# Reworking a minibinder against a bacterial metal-dependent phosphohydrolase

Target, a bacterial metal-dependent phosphohydrolase: MTTTNPVDRIAALFAGPGAEDYLGEAVTQAEHMLQAGALAELAGAPDTLVAAALLHDVGHFHGAVTGRDLMAGTDNRHSHSGSSWLGRWFGPAVTEPVRLHVAAKRYLCAVEPDYYAKLSPASVYTLEVQGGPMTPDEVREFEAEPHYLDAVALRRWDDEAKDPEMDTPGFEHFRPLLDRLVKTA

Starting binder: QHFPTRAEMERLANALFERARRRLGERVTRDKDARTMIEFARFLRDEPGLDEDVIEQLVQIAIEQQ

In silico complex, binder last:
Amino acid sequence: MTTTNPVDRIAALFAGPGAEDYLGEAVTQAEHMLQAGALAELAGAPDTLVAAALLHDVGHFHGAVTGRDLMAGTDNRHSHSGSSWLGRWFGPAVTEPVRLHVAAKRYLCAVEPDYYAKLSPASVYTLEVQGGPMTPDEVREFEAEPHYLDAVALRRWDDEAKDPEMDTPGFEHFRPLLDRLVKTA
Amino acid sequence: QHFPTRAEMERLANALFERARRRLGERVTRDKDARTMIEFARFLRDEPGLDEDVIEQLVQIAIEQQ
Repeated sequence: MTTTNPVDRIAALFAGPGAEDYLGEAVTQAEHMLQAGALAELAGAPDTLVAAALLHDVGHFHGAVTGRDLMAGTDNRHSHSGSSWLGRWFGPAVTEPVRLHVAAKRYLCAVEPDYYAKLSPASVYTLEVQGGPMTPDEVREFEAEPHYLDAVALRRWDDEAKDPEMDTPGFEHFRPLLDRLVKTA
Repeated sequence: QHFPTRAEMERLANALFERARRRLGERVTRDKDARTMIEFARFLRDEPGLDEDVIEQLVQIAIEQQ
């Protein structure tokens, strides 16, 4: 019995490291990701976008530096983006919304005044470091991305996926969907 | 490597804020005003291994610890 297939590797992340707190929030990392996948399903999203939502934070499992490493000042950095890791087994309809959803915050701040107005102070400060709301040129470039609307949808589900009271299906609910998609990499 | 607990995040935010104060001096003050917190977020962006979600949460925790 081997655990090397990509869907089993993903399942292990949800069961082990995913059981830990999501950045000090009221949900676990796995609950956060499962909620995003469930929200995508409730919205009637295609299977590829459901997978993108479910898996959008897997980079946290592979690239995270421990607090001990940061306190020691160690330069043991390694870069392992979630989108790049997912690209080994999934196509652009999964990987591109994941890659783009980070920039989608800056996009929404530029095109939706209410979105910007509702950001927490921490979100405002980090947005400024990222470059602030997108400029008109940046908006045009973002909207030229084939998957930009999917990235925006994913960003909204990511924002919402912090509800400790949400009745969320477990990982095994999504396994058949992932099994169907994984052979497209 | 496991994801940091809330307690580890709090300890990390404190340690990194004090490191930023030592490195940046008067640009990062104990008042934790908006200018200070933007400088702290910029300091964190330059640290290896931190993604934007982690940076945002560290900034949030630093604000809460005022």

Nothing here was measured: both the structures and the effects on binding were computed by prediction.

## Trial 1: histidine at 4, lysine at 56

Think of histidine in place of Pro4 and lysine in place of Glu56 as neutral for predicted binding, so the starting binder remained the reference. On the binder's third helix, Glu56 had formed a salt bridge with target Lys105 and a hydrogen bond with Ser123. Lysine lost both and sat near the target's like-charged Lys162. In the N-terminal loop, His4 added hydrogen bonds to target Glu20, Asp21 and Gly24, which may have compensated.

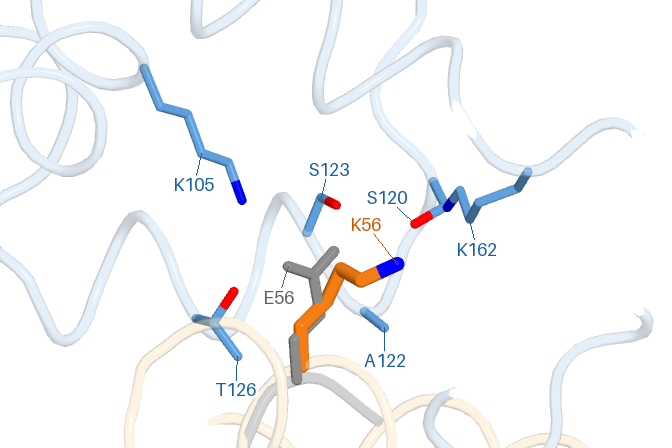
Lysine (orange) in place of Glu56 (gray), with target residues in blue, including Lys105, Ser123 and Lys162. Dashes in these pictures mark polar contacts in a single prediction; the text counts only contacts that most of the models share.

## Trial 2: tryptophan at 37 and 59, leucine at 63

The form with tryptophan in place of both Met37 and Val59, and leucine in place of Ile63, was predicted to grip far less tightly. It could not be placed reliably on the target. The original residues, on the second and third helices, had covered target Pro121, Ala122 and Tyr125, and two bulky indoles may have overfilled that space.

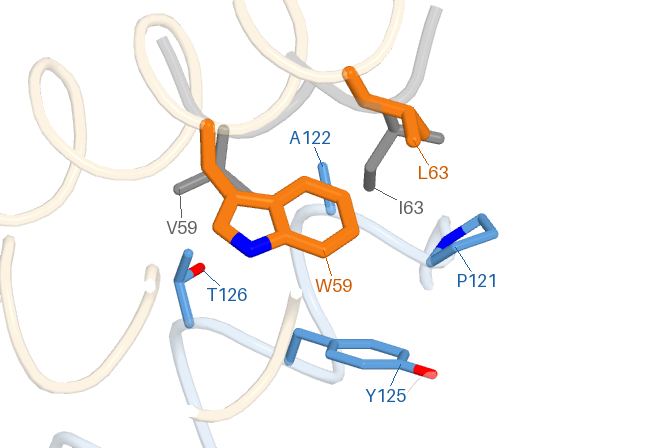
Tryptophan in place of Val59 and leucine in place of Ile63, beside target Pro121, Ala122 and Tyr125.

## Trial 3: aspartate at 52, valine at 61

For aspartate in place of Glu52 and valine in place of Ile61, the computed verdict was inconsequential, and neither was kept. At the start of the third helix, the shorter acid still hydrogen-bonded to target Gln130, though it no longer reached Val102. Position 61 had no lasting target contact with either side chain.

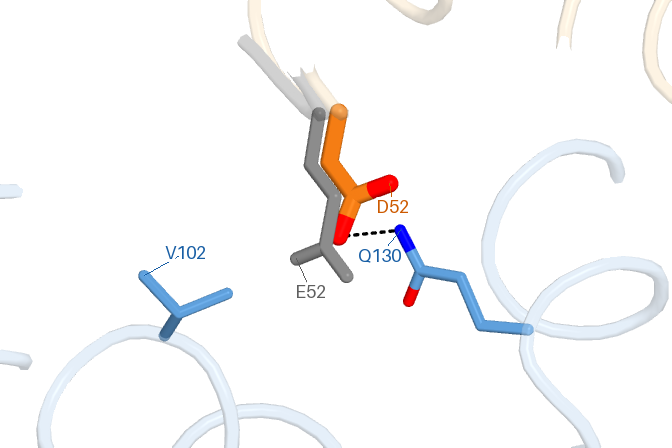
Aspartate in place of Glu52, with target Val102 and Gln130.

## Trial 4: leucine at 6, valine at 34

Relative to the reference, leucine in place of Arg6 and valine in place of Ala34 greatly weakened the predicted association. Arg6, on the first helix, had rested against target Gly24, and Ala34, on the second, against Tyr125. Branched valine suits helices less than alanine does, but with no dependable binding position, the cause stayed unclear.

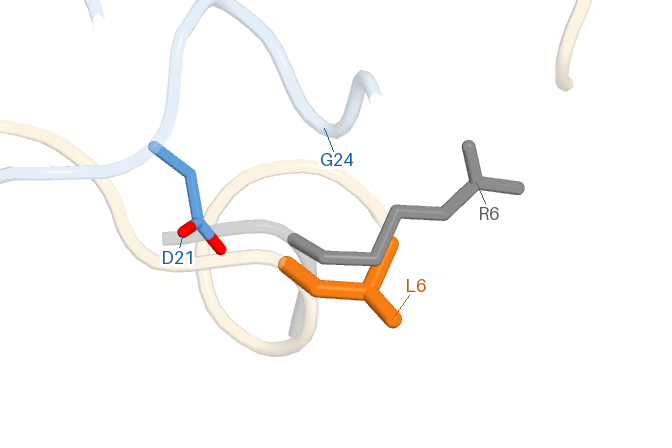
Leucine in place of Arg6, overlaid on the earlier design's pose, near target Asp21 and Gly24.

## Trial 5: glutamine at 41 and 52

Think of glutamine in place of both Ala41 and Glu52 as a large predicted downgrade. The binder's placement became uncertain. Ala41, on the second helix, had sat against target Thr126, possibly with little room for more. Glutamine at 52 could in principle still bond to target Gln130, but it lacked the original charge.

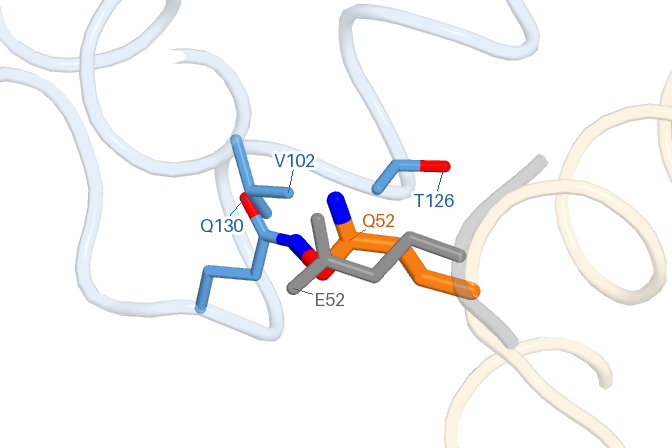
Glutamine in place of Glu52, with target Val102, Thr126 and Gln130.

## Trial 6: glutamate at 45, asparagine at 56, arginine at 60

The form with glutamate in place of Arg45, asparagine in place of Glu56 and arginine in place of Gln60 gripped far less tightly in the prediction. Glu45 still touched target Val129, while Arg60 traded target Ala122 for a salt bridge with Glu25. The short, neutral Asn56 bonded to target Thr126 but gave up Lys105 and Ser123. The new bridge apparently did not cover the losses.

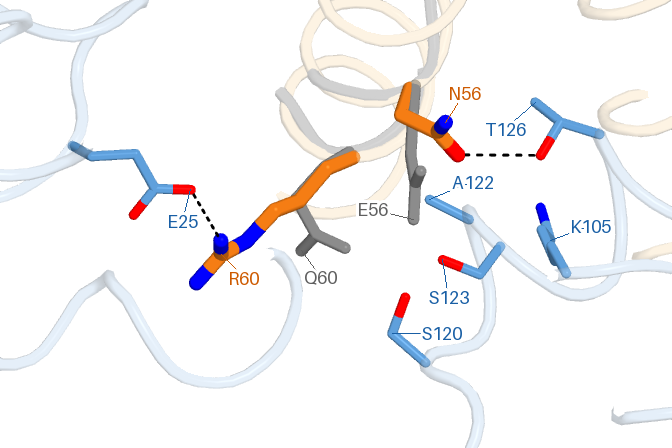
Asparagine in place of Glu56 and arginine in place of Gln60, with target Glu25, Lys105, Ser123 and Thr126.

## Trial 7: threonine at 6, glutamine at 53 and 56

For threonine in place of Arg6 and glutamine in place of both Asp53 and Glu56, the computed verdict was detrimental. Thr6 hydrogen-bonded to target Asp21, and Gln53 removed a like-charge pairing with target Asp57 while bonding to His60. Gln56 still bonded to target Lys105 and Ser123, but without a charge. The contacts looked reasonable, so the missing salt bridge was only a possible explanation.

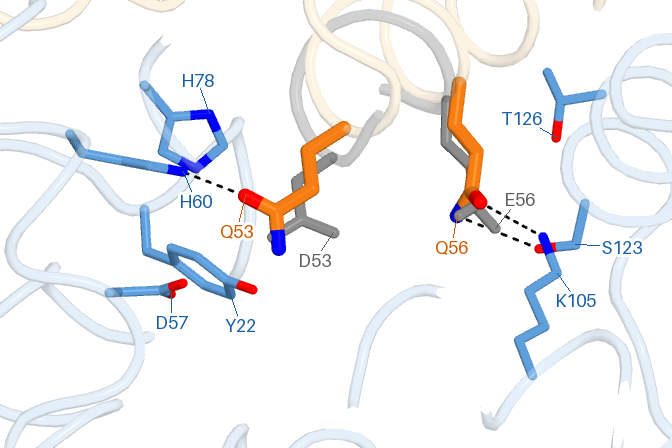
Glutamine in place of Asp53 and Glu56, with target Asp57, His60, Lys105 and Ser123.

## Trial 8: isoleucine at 45 and 59, valine at 60

Compared with the reference, isoleucine in place of both Arg45 and Val59, with valine in place of Gln60, sharply weakened the modelled association. No trustworthy arrangement emerged. Arg45 had lain against target Val129, and the other two against Ala122. Hydrophobic replacements might seem suited to those partners, but stiff, beta-branched side chains may have fitted poorly.

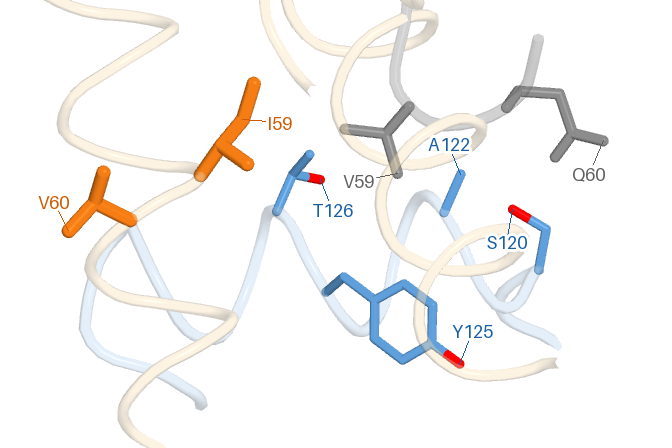
Isoleucine in place of Val59 and valine in place of Gln60, overlaid on the earlier design's pose, near target Ala122 and Thr126.

## Trial 9: lysine at 52, threonine at 55

Think of lysine in place of Glu52 and threonine in place of Ile55 as a predicted downgrade. Lys52 still lay against target Val102 and Gln130 but lost the hydrogen bond to the latter, suggesting that reach alone was not enough. Position 55 only grazed target Thr126 either way, although a polar residue there could have loosened the binder's own packing.

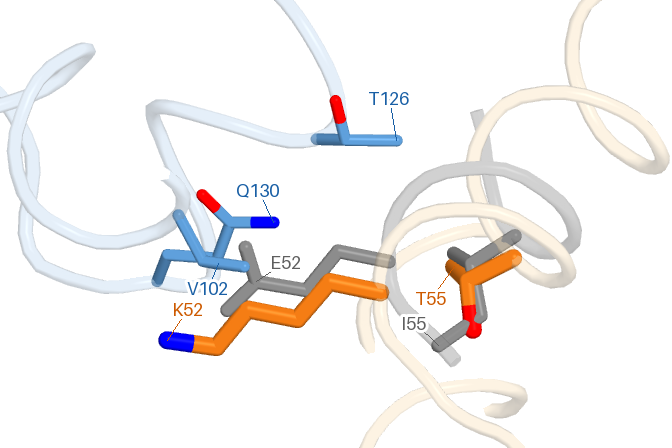
Lysine in place of Glu52 and threonine in place of Ile55, with target Val102, Thr126 and Gln130.

## Trial 10: proline at 41, leucine at 45

The form with proline in place of Ala41 and leucine in place of Arg45 was expected to grip far less tightly. Its position on the target was unresolved. Proline cannot donate a backbone hydrogen bond, so it may have distorted the second helix where it had met target Thr126 and Val129.

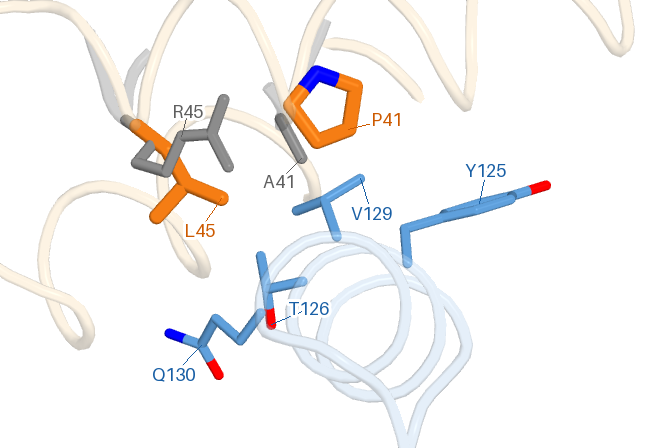
Proline in place of Ala41 and leucine in place of Arg45, beside target Thr126 and Val129.

## Trial 11: tyrosine at 3, glutamate at 48

For tyrosine in place of Phe3 and glutamate in place of Pro48, the computed verdict was inconsequential, and the reference stood. Tyr3 kept the loop's backbone bond to target Glu20 and added bonds to the backbone of target His60 and Phe61. Glu48, ending the second helix, lost proline's contact with target Arg77, and binder Asp51 lost its bond to target His60. Gains and losses may have cancelled.

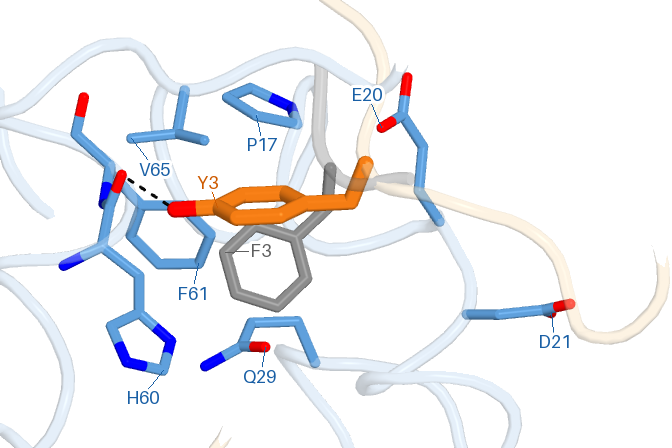
Tyrosine in place of Phe3, with target Glu20, His60 and Phe61.

## Trial 12: leucine at 6, phenylalanine at 50, glycine at 56

Relative to the reference, leucine in place of Arg6, phenylalanine in place of Leu50 and glycine in place of Glu56 greatly weakened the predicted association. Leu6 still met target Gly24, and Phe50, in the loop before the third helix, still met target Leu70. Gly56 was the likeliest cause, since it lost the bonds to target Lys105 and Ser123, and glycine also tends to destabilize helices.

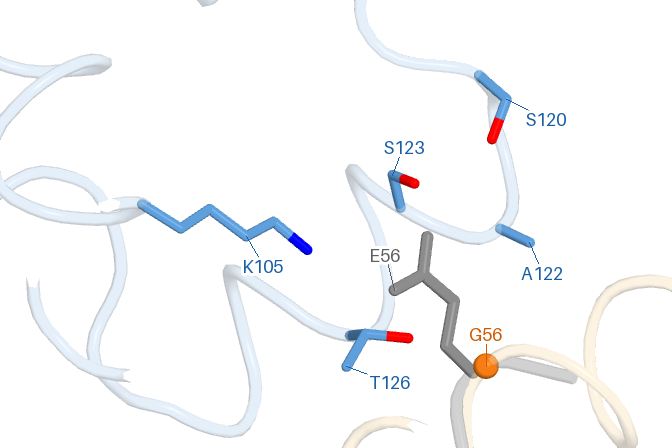
Glycine in place of Glu56, facing target Lys105, Ala122, Ser123 and Thr126.

## Trial 13: serine at 19, isoleucine at 53, methionine at 56

Think of serine in place of Arg19, isoleucine in place of Asp53 and methionine in place of Glu56 as a large downgrade to predicted binding. The binder had no well-defined placement. Serine was probably too short to repeat Arg19's bond from the first helix to the backbone of target Met71. The other replacements put greasy side chains where target Asp57, His60 and Lys105 had offered polar surroundings.

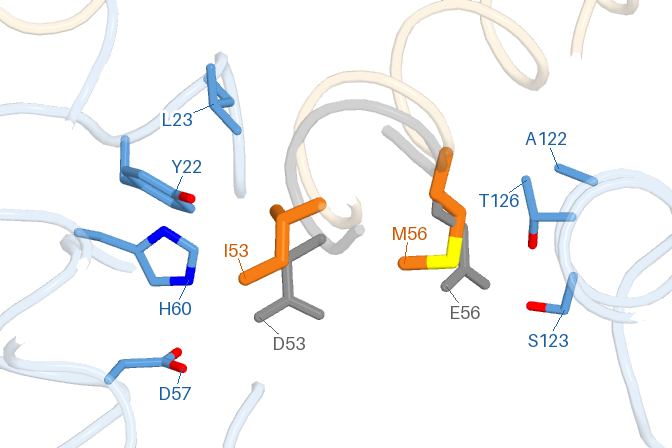
Isoleucine in place of Asp53 and methionine in place of Glu56, with target Asp57, His60 and Ser123.

## Trial 14: lysine at 12, arginine at 34

The form with lysine in place of Leu12 and arginine in place of Ala34 was predicted to grip more tightly, and it became the reference. Arg34 kept the contact with target Tyr125 and added a salt bridge to Glu128. Lys12, on the first helix, gave up leucine's contacts with target Gly67, Leu70 and Met71. The bridge was thus the more plausible source of the gain, though it was not tested alone.

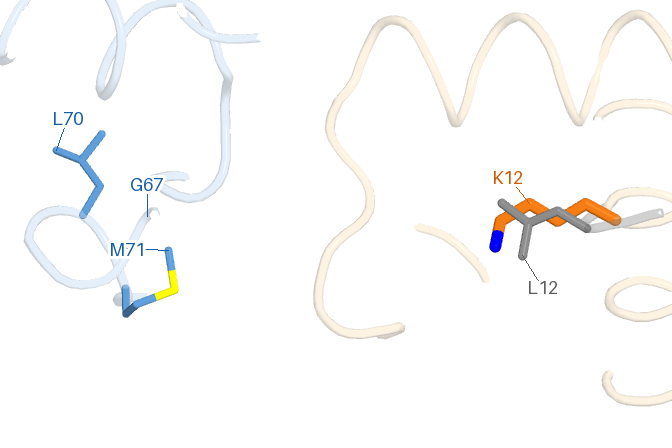
Lysine in place of Leu12, near target Gly67, Leu70 and Met71.

## Trial 15: glycine at 41, glutamine at 42, isoleucine at 54

For glycine in place of Ala41, glutamine in place of Arg42 and isoleucine in place of Val54, the computed verdict against the new reference was detrimental. Gln42 still touched target Val129, and position 54 still only brushed target Leu23. Gly41 lacked the methyl group that had sat against target Thr126 and Val129, which probably loosened the fit.

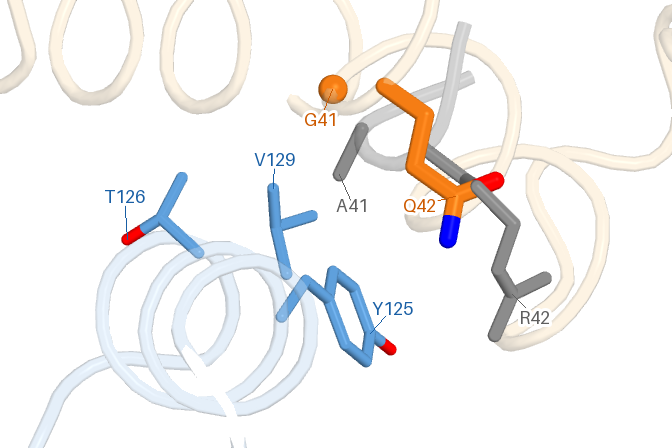
Glycine in place of Ala41 and glutamine in place of Arg42, with target Tyr125, Thr126 and Val129.

## Trial 16: histidine at 6, lysine at 56

Relative to the reference, histidine in place of Arg6 and lysine in place of Glu56 weakened the predicted association. His6 lost contact with target Gly24. Lys56 again dropped the bonds to target Lys105 and Ser123 and approached Lys162. Unlike in trial 1, no new loop bonds accompanied it, which may explain the different result.

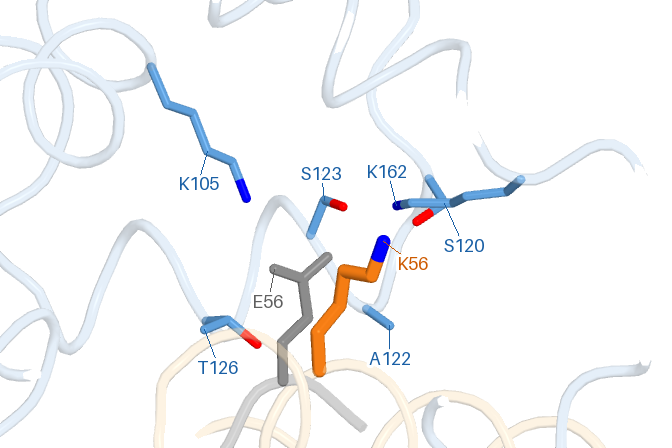
Lysine in place of Glu56, with target Lys105, Ser123 and Lys162.

## Trial 17: leucine at 12, isoleucine at 48, aspartate at 52

Think of leucine in place of Lys12, isoleucine in place of Pro48 and aspartate in place of Glu52 as a predicted upgrade, and all three entered the reference. The restored Leu12 met target Leu70 and Met71, while Ile48 only skimmed the target. Asp52 touched target Val102 and bonded to Gln130, both of which glutamate had merely grazed in the previous reference.

The binder also shifted, and its Phe3 left a backbone bond with target Glu20 to settle against the nonpolar Leu13 and Met33. No single replacement could be credited, especially as Asp52 had been part of a neutral pair in trial 3.

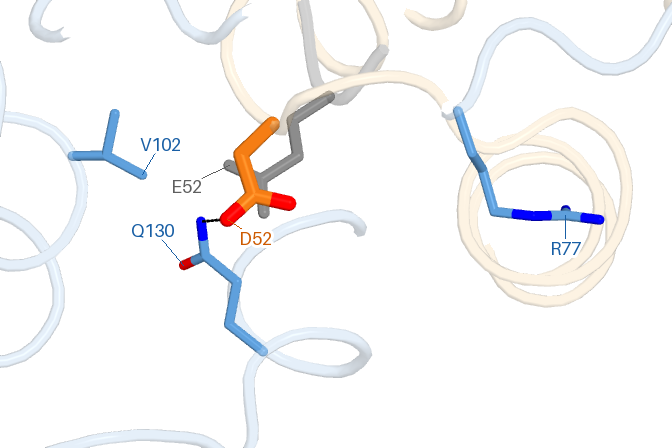
Aspartate in place of Glu52, with target Arg77, Val102 and Gln130.

## Trial 18: leucine at 7, asparagine at 60

The form with leucine in place of Ala7 and asparagine in place of Gln60 gripped less tightly in the prediction and was not kept. Asn60 still touched target Ala122, but Leu7, early in the first helix, lost alanine's contact with target Glu20. The binder shifted and its Phe3 left target Leu13 and Met33, perhaps because the larger leucine disturbed the neighboring loop.

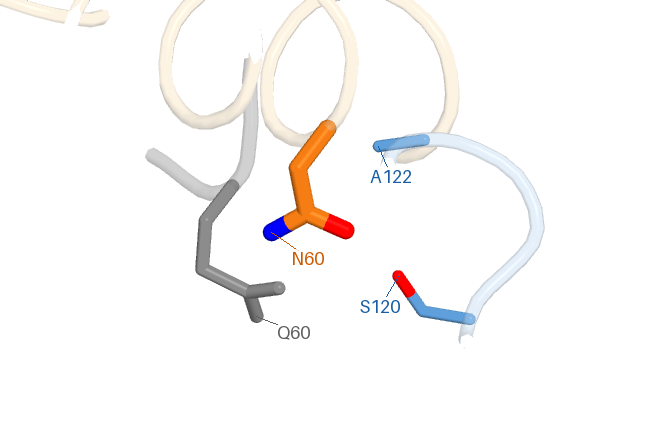
Asparagine in place of Gln60, beside target Ser120 and Ala122.

## The final design

The best design came from trial 17. It differed from the start by Arg34, Ile48 and Asp52, and was predicted to bind far better, with a confidently modelled interface.

Final binder: QHFPTRAEMERLANALFERARRRLGERVTRDKDRRTMIEFARFLRDEIGLDDDVIEQLVQIAIEQQ

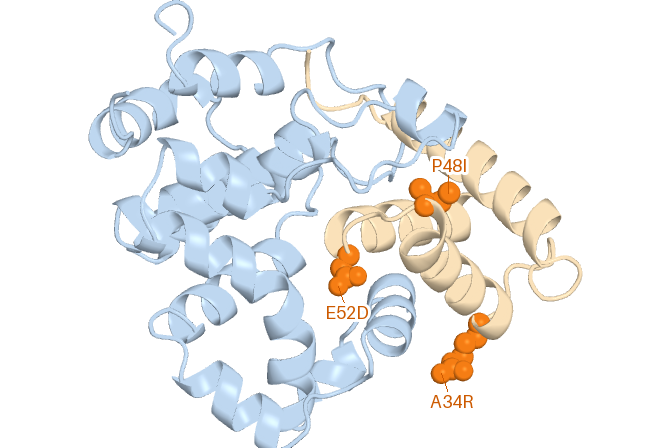
The final complex, with the target in pale blue, the binder in pale orange and side chains that differ from the start as orange spheres.

## What this target wants from a binder

Every trial combined replacements, so the preferences at individual positions are inferences.

The predictions favored glutamate at binder position 56, paired with target Lys105 and Ser123, and an acid at 52 bonding to target Gln130. They also favored arginine at 34, lying against target Tyr125 and reaching Glu128. Binder Asp51 added a hydrogen bond to target His60.

Nonpolar contacts carried much of the rest. Binder Phe3 sat among target Leu13, Phe14, Met33, Val58 and Phe61, while binder Leu12 and Leu50 shared target Leu70. Binder Met37, Ile38, Val59 and Ile63 covered the target helix bearing Ala122 and Tyr125. Near that helix, the predictions favored keeping alanine at binder position 41 and arginine at 45.

The things to avoid, on these predictions, were extra bulk against that helix, glycine or proline at the binder's helical contacts, and loss of the negative charge at 52 or 56. Extra hydrogen bonds elsewhere did not reliably improve predicted binding.